Q: The target is a phage baseplate plug family protein from Fibrobacter, possibly just one domain of it: MKSYVVPMSVEGSAYFTQTVNLSGQAFSFRFLWNERDQHFYMDVETTDGKKNSVKLVPNNALLGKSSVTDLGDFYLLSQDSSADPEKIEYSQYGSVWNLYWIPFDQEE

The starting minibinder, 76 residues long, is: NSYSIDEALRLVSEAFSKAAENEDKNGEIDVDFSEESIEMILEAIKEGPSDGKKDALRLLSLIARAYMRVYRRRHQ

Co-folded model of the target and the binder:
């Protein structure tokens, strides 16, 4: 199954826009930490649209139905099988919990 | 087997973590699942969501559909 690792830095502050090519589509990201609810959020944009303030929660289809893309979705998945998805922490983003792009079209 | 969706998600996370060890320069990975892991994923889908895990079934269903397509081609 083809997938892509989306780079995330864990160096404290929100990142500015970063463009990554995934499955032949360009994505622009902005990652922001929300201190009040203790989660990272992302803004995601393509030529087709954008979705702001996407909460990065484990194991969920992060975009869902959106105008950003119809080619796949993003998932936050654990590098450590013992990680508790209900207790995600700041330092775990980009280390224990990593962001993946999973295209819908999975040709062998 | 009656496995929870949580157990299936753990197997998915392990497969992605293992695949990430061989990430290429473009971030591309090839994630492999054993027949046993696919059977556990299928059982979790059949049992359906419990308390707030409906979105996670979308991931499991995507994996199952992708692997059933490939499996069918190789064993026909």
């Amino acid at each position: 199954m083809k997938s892509y690792v989306v780079p995330m830095s864990v160096e404290g502050s929100a990142y500015f826009t970063q463009t990554v090519n995934l499955s032949g589509q360009a994505f622009s990201f902005r990652f922001l930490w929300n201190e009040r609810d203790q989660h990272f959020y992302m803004d995601v944009e393509t030529t087709d649209g954008k979705k702001n303030s996407v909460k990065l929660v484990p194991n969920n289809a992060l975009l869902g139905k959106s105008s950003v893309t119809d080619l796949g979705d993003f998932y936050l998945l654990s590098q450590d099988s013992s990680a508790d998805p209900e207790k995600i922490e700041y330092s775990q983003y980009g280390s224990v919990w990593n962001l993946y792009w999973i295209p819908f079209d999975q040709e062998e | 087997n009656s496995y929870s969706i949580d157990e299936a998600l753990r197997l998915v996370s392990e497969a992605f973590s293992k695949a990430a060890e061989n990430e290429d320069k473009n971030g591309e990975i090839d994630v492999d699942f054993s027949e046993e892991s696919i059977e556990m994923i299928l059982e979790a889908i059949k049992e359906g969501p419990s308390d707030g895990k409906k979105d996670a079934l979308r991931l499991l269903s995507l994996i199952a559909r992708a692997y059933m397509r490939v499996y069918r081609r190789r064993h026909q």

Where do they meet?

A: Binder residues G27 to V31 form a strand that pairs with target M1 to V5. Binder helix 1 lies along target L77 to S81, with its F16 against target S3, L77, Y100 and I102. Binder helix 3 reaches from target N60 and Y75 to the target's tail. Every structure and binding change here is a computed prediction, not an observation. Replacements are always in the binder, and target residues are called out as such.

Q: Does the mutant with R10S, S13W and E28Q compromise recognition of the target?

A: Yes, predicted recognition is badly compromised, and no reliable complex emerges. R10 rests on target S81, S13 on target S78, and E28 hydrogen-bonds to target Y4. Tryptophan may be too large for the serine's place, but its effect cannot be separated from the others. The start remains the working design.

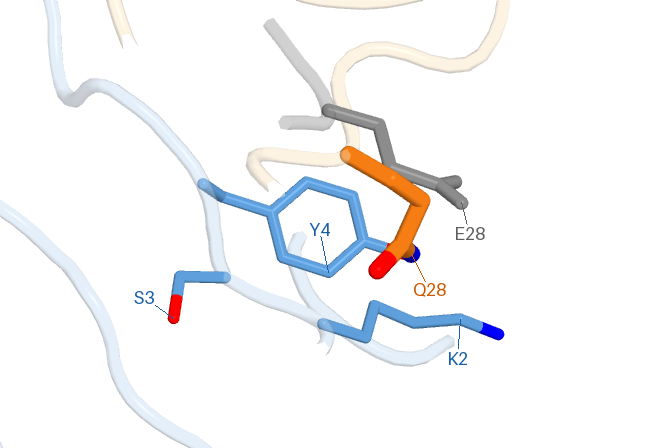
E28Q laid onto the earlier pose near target K2, S3 and Y4, with the old side chain gray, the new one orange and target residues blue. In every panel, a dashed line is a polar contact in that particular model; only those that persist from model to model count as bonds in the text.

Q: Do S17A and R74K improve binding?

A: No, predicted binding is about the same, so neither is kept. Alanine in helix 1 loses the serine's hydrogen bond to the target Q79 backbone but still touches that residue, suggesting the bond is dispensable. R74, in helix 3, only grazes target E108, so lysine has little to lose.

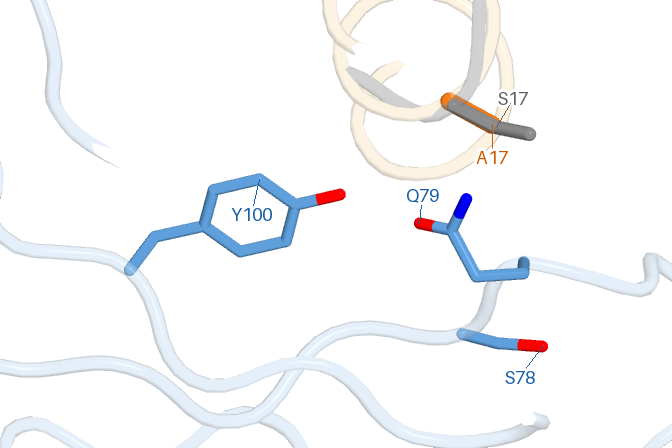
S17A beside target S78, Q79 and Y100.

Q: Would I29L with D55L be a step backward?

A: Yes, predicted binding worsens sharply, with no dependable pose. I29 pairs with target S3 and packs against target V5 and Y100; leucine lacks its beta branching, which favors strands. D55L also puts a greasy side chain beside polar target N60. Either could be responsible.

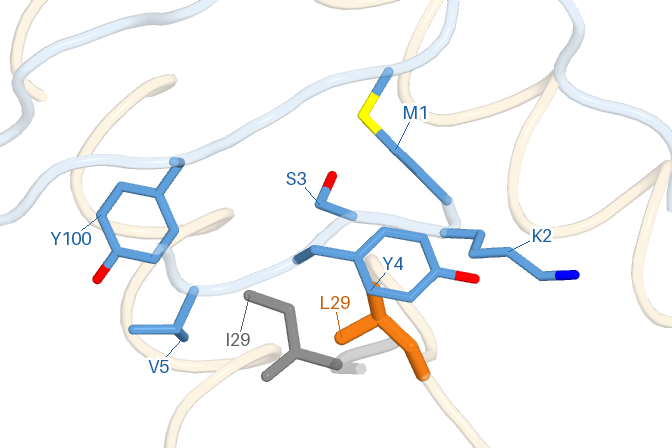
I29L laid onto the earlier pose near target S3, V5 and Y100.

Q: Do S17A, E23A and V70A leave affinity intact?

A: Yes, predicted affinity is essentially intact, and the working design stays. A17 still meets target Q79. Shortening E23, in the loop, weakens its contact with target V5, and shortening V70, in helix 3, loses target E108. Both contacts appear peripheral.

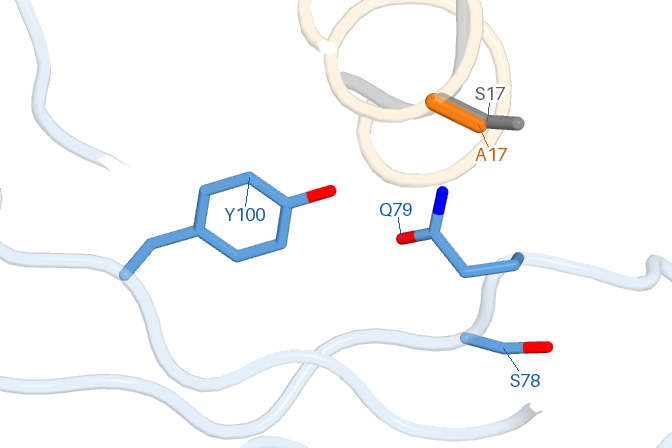
S17A with target S78, Q79 and Y100.

Q: In which direction do S17A and L59K push binding?

A: Upward, in the prediction, and this mutant becomes the working design. A17 again touches target Q79. In helix 3, L59 packs against target Y75, whereas lysine only brushes it and target A61. Binder A56 gains target N60 and Y75, while D55 loses that asparagine, suggesting the helix settles differently. Since earlier mutants with S17A change little, L59K is the likelier cause, though the contacts offer no clear reason.

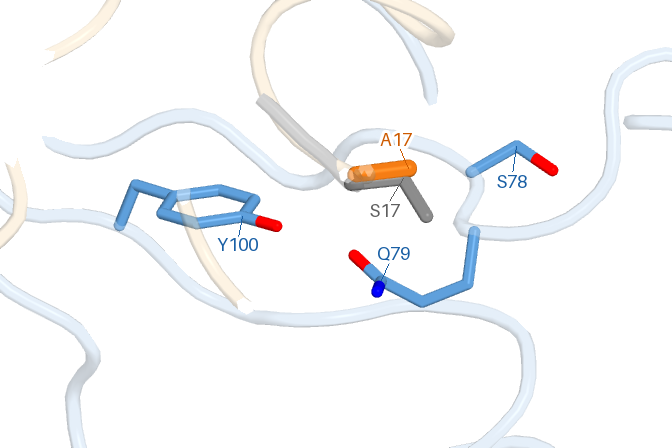
S17A near target S78, Q79 and Y100.

Q: Do D30Q and A56Y compromise recognition?

A: Yes, severely, according to the model, which finds no trustworthy pose. D30, on the strand, hydrogen-bonds to the target M1 backbone, and A56 sits against target N60 and Y75. Glutamine may disturb that bond, or tyrosine may overfill the alanine's space.

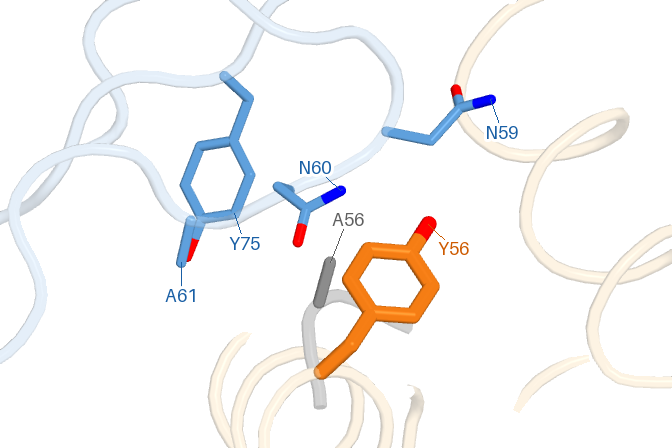
A56Y laid onto the earlier pose near target N59, N60, A61 and Y75.

Q: Does the mutant with S13N, L62F and A66Q represent an improvement?

A: Yes, a predicted improvement, and all three are carried forward. S13 simply rests on target S78, whereas asparagine hydrogen-bonds to target N59 and the S78 backbone and touches target L77. In helix 3, L62 and A66 have no stable contact by this stage. F62 reaches target G72, D73 and I102, while Q66 packs against target I102 and F104 and hydrogen-bonds to the backbone of target P103 and F104. The amides find polar partners and the ring covers more surface, so each may contribute.

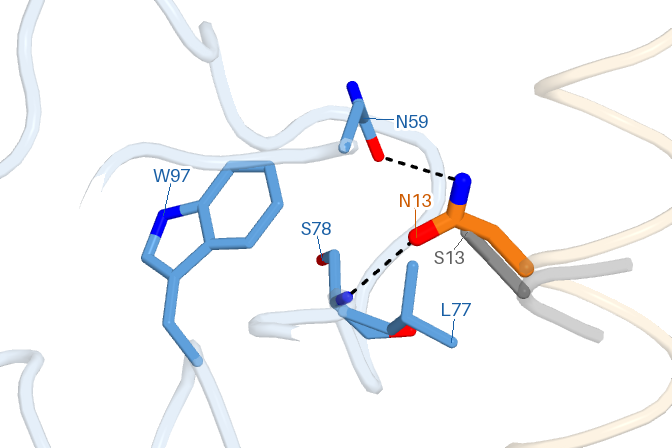
S13N among target N59, L77, S78 and W97.

Q: Would G27V with R58L be a step backward?

A: Yes, a large predicted one, leaving no convincing complex. G27 makes a backbone hydrogen bond with target V5, and valine could crowd that pairing or resist a bend that glycine allows. R58, in helix 3, only skims target N60, A61 and Y75, but its replacement cannot be cleared.

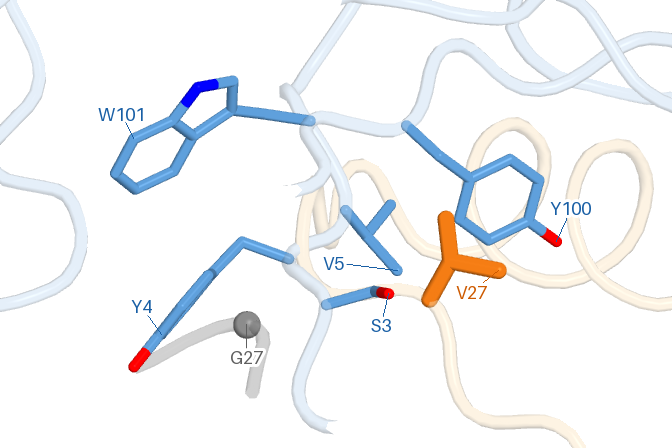
G27V laid onto the earlier pose near target Y4, V5 and Y100.

Q: Do L9F, F16H and F62I leave affinity intact?

A: No, predicted affinity drops. In helix 1, F9 touches target N59 just as leucine does. H16 gains a hydrogen bond to target S3 but loses target M1 and I102, and I62 has no lasting contact. Reduced nonpolar packing around target I102 plausibly outweighs the new bond.

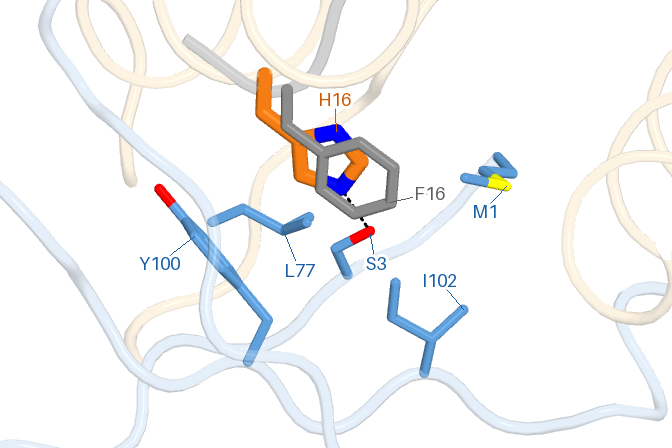
F16H with target M1, S3, L77, Y100 and I102.

Q: In which direction do E23F and I29M push binding?

A: Steeply downward in the model, with no credible pose. E23 lies against target V5, where a ring might fit poorly. I29 packs against target S3 and Y100, and methionine, like leucine, lacks beta branching. Both mutants altering I29 fare badly, though each carries another replacement.

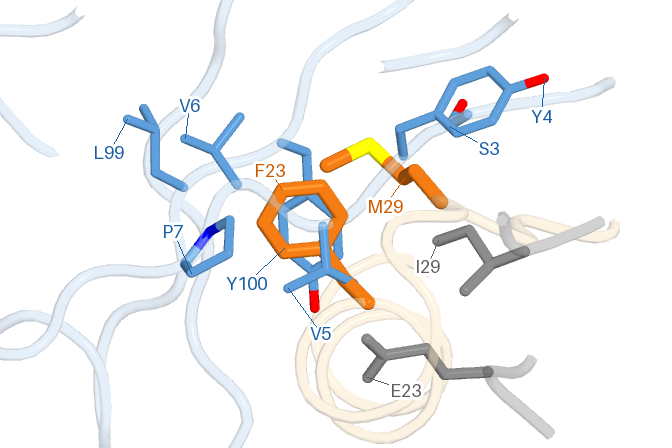
I29M and E23F laid onto the earlier pose near target S3, V5, P7 and Y100.

Q: Do E23I, F62Y and Y67F compromise recognition?

A: Yes, predicted recognition is compromised. I23 still touches target V5, and F67, in helix 3, still touches target M1. Y62, however, loses the hold phenylalanine has on target G72, D73 and I102. Its added hydroxyl may not fit there.

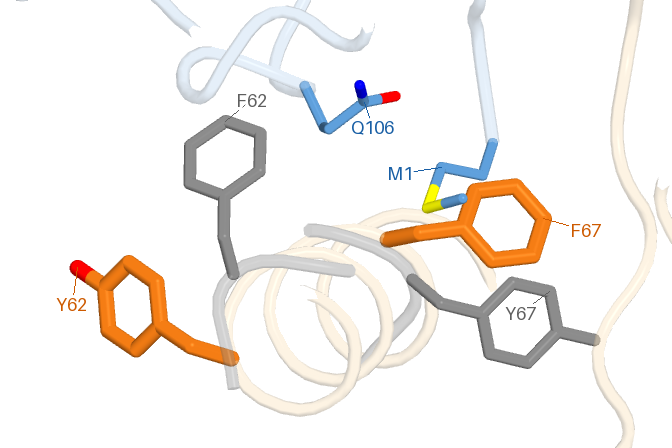
Y67F and F62Y near target M1 and Q106, with the old binder laid onto the new pose.

Q: Do N13M and A17L improve binding?

A: No, they bring a large predicted regression and no reliable pose. Methionine cannot reproduce the hydrogen bonds N13 makes with target N59 and S78. Leucine may also be too bulky beside target Q79, where serine and alanine both fit.

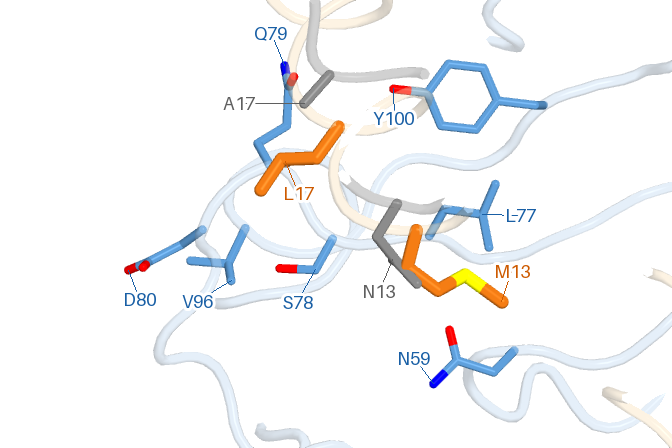
N13M and A17L laid onto the earlier pose near target N59, L77, S78 and Q79.

Q: Would F62Y, R65M and Q66H be a step backward?

A: Yes, predicted binding worsens. Y62 again loses contact, and H66 keeps neither glutamine's packing nor its hydrogen bonds to target P103 and F104. Position 65 has no persistent contact either way. The loss probably comes from helix 3 loosening around target I102.

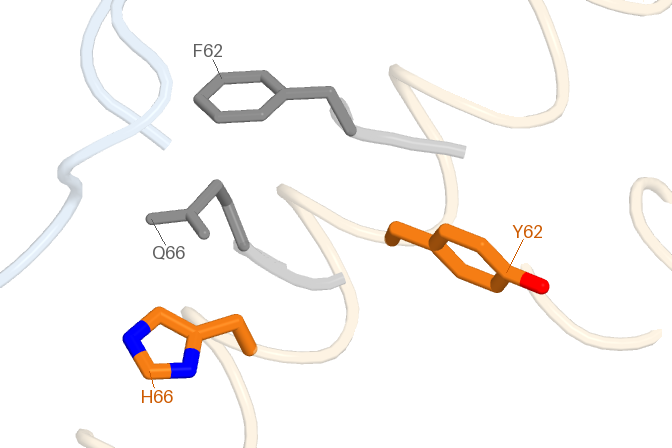
Q66H and F62Y, with the old binder laid onto the new pose and no target residue close enough to draw.

Q: Do V12A, R58L and Y67M leave affinity intact?

A: No, predicted affinity falls sharply, and the pose becomes uncertain. V12, in helix 1, packs against target L77, and Y67 against target M1, so their replacements may thin the nonpolar contact. R58L appears in another heavy loss, raising the possibility that arginine matters in a way its faint contacts do not explain.

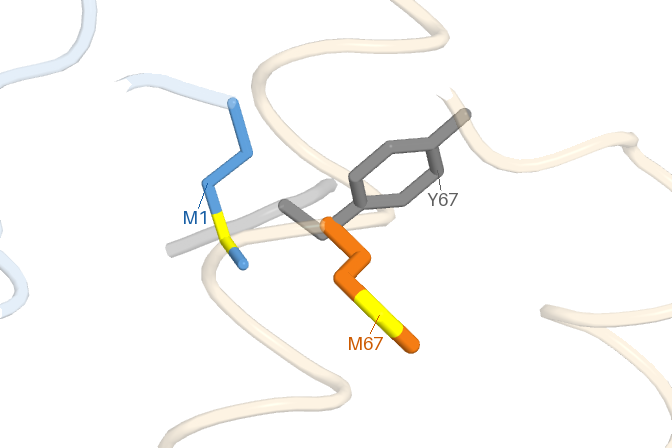
Y67M beside target M1.

Q: In which direction do F16M, E23P and I63M push binding?

A: Nowhere much; predicted binding stays put, as does the working design. M16 keeps target L77 and Y100 but loses target M1 and I102, and P23 lets go of target V5. In helix 3, M63 retains isoleucine's contacts with target Y75 and I102 and adds target M1, F104 and Q106. Gains and losses may cancel.

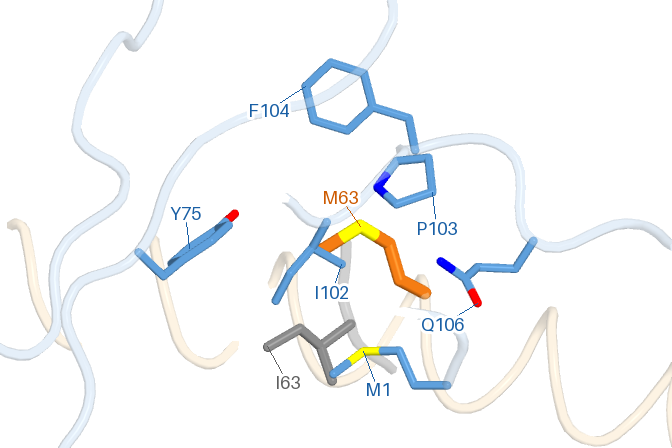
I63M among target M1, Y75, I102, F104 and Q106, with the old binder laid onto the new pose.

Q: Do F16I and F62N compromise recognition?

A: Yes, predicted recognition suffers greatly, with no dependable pose. Both rings pack against target I102, and F16 also covers target M1, L77 and Y100. Shorter, branched isoleucine and small, polar asparagine probably leave this hydrophobic patch poorly covered.

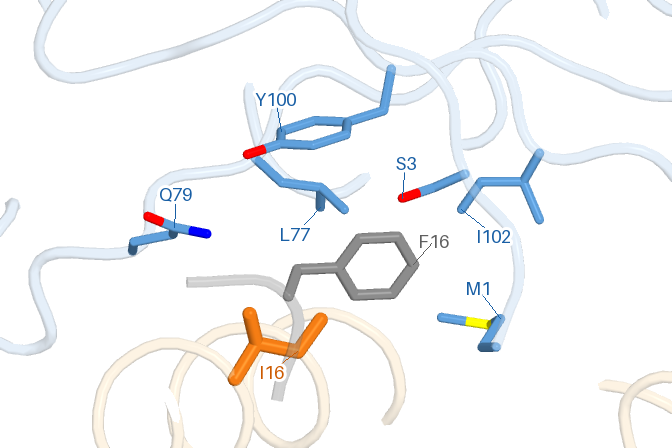
F16I near target M1, L77, Y100 and I102.

Q: Do I63V and R74K improve binding?

A: No, the model gives a large regression. Valine, one carbon shorter, loses isoleucine's contacts with target Y75 and I102. K74 loses only glancing contacts with target M1 and E108. R74K also appears in a mutant with little effect, so I63V is the stronger suspect.

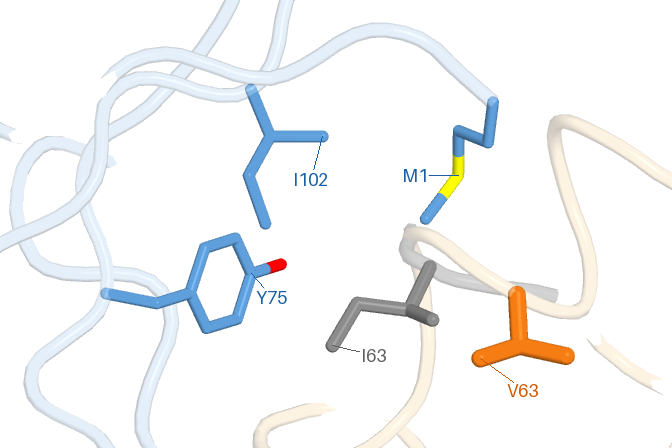
I63V near target M1, Y75 and I102.

Q: Which design comes out best?

A: The one carrying S13N, S17A, L59K, L62F and A66Q. It is predicted to bind far better than the start, with a confidently modelled interface: NSYSIDEALRLVNEAFAKAAENEDKNGEIDVDFSEESIEMILEAIKEGPSDGKKDALRKLSFIARQYMRVYRRRHQ

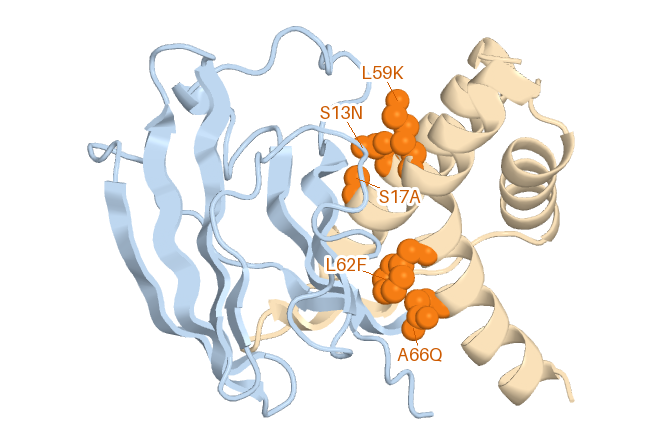
The final complex, with the target pale blue, the binder pale orange and side chains that differ from the start as orange spheres.

Q: What does this target want from a binder?

A: The predictions favor a strand paired with target M1 to V5, keeping binder G27 and I29, and nonpolar cover over target Y75, L77, Y100 and I102. That cover comes from phenylalanine at binder positions 16 and 62 and isoleucine at 63, though methionines at 16 and 63 are tolerated together. Around it, they favor amides that supply hydrogen bonds: N13 to target N59 and S78, and Q66 to the backbone of target P103 and F104. Position 17 suits a small residue and 59 accepts lysine, while 23 and 70 look forgiving.

Since the replacements come in groups, individual blame remains an inference. The predictions argue against bulky residues at binder positions 13, 17, 27 and 56, tyrosine or smaller residues at 62, valine at 63, and replacing I29 or R58.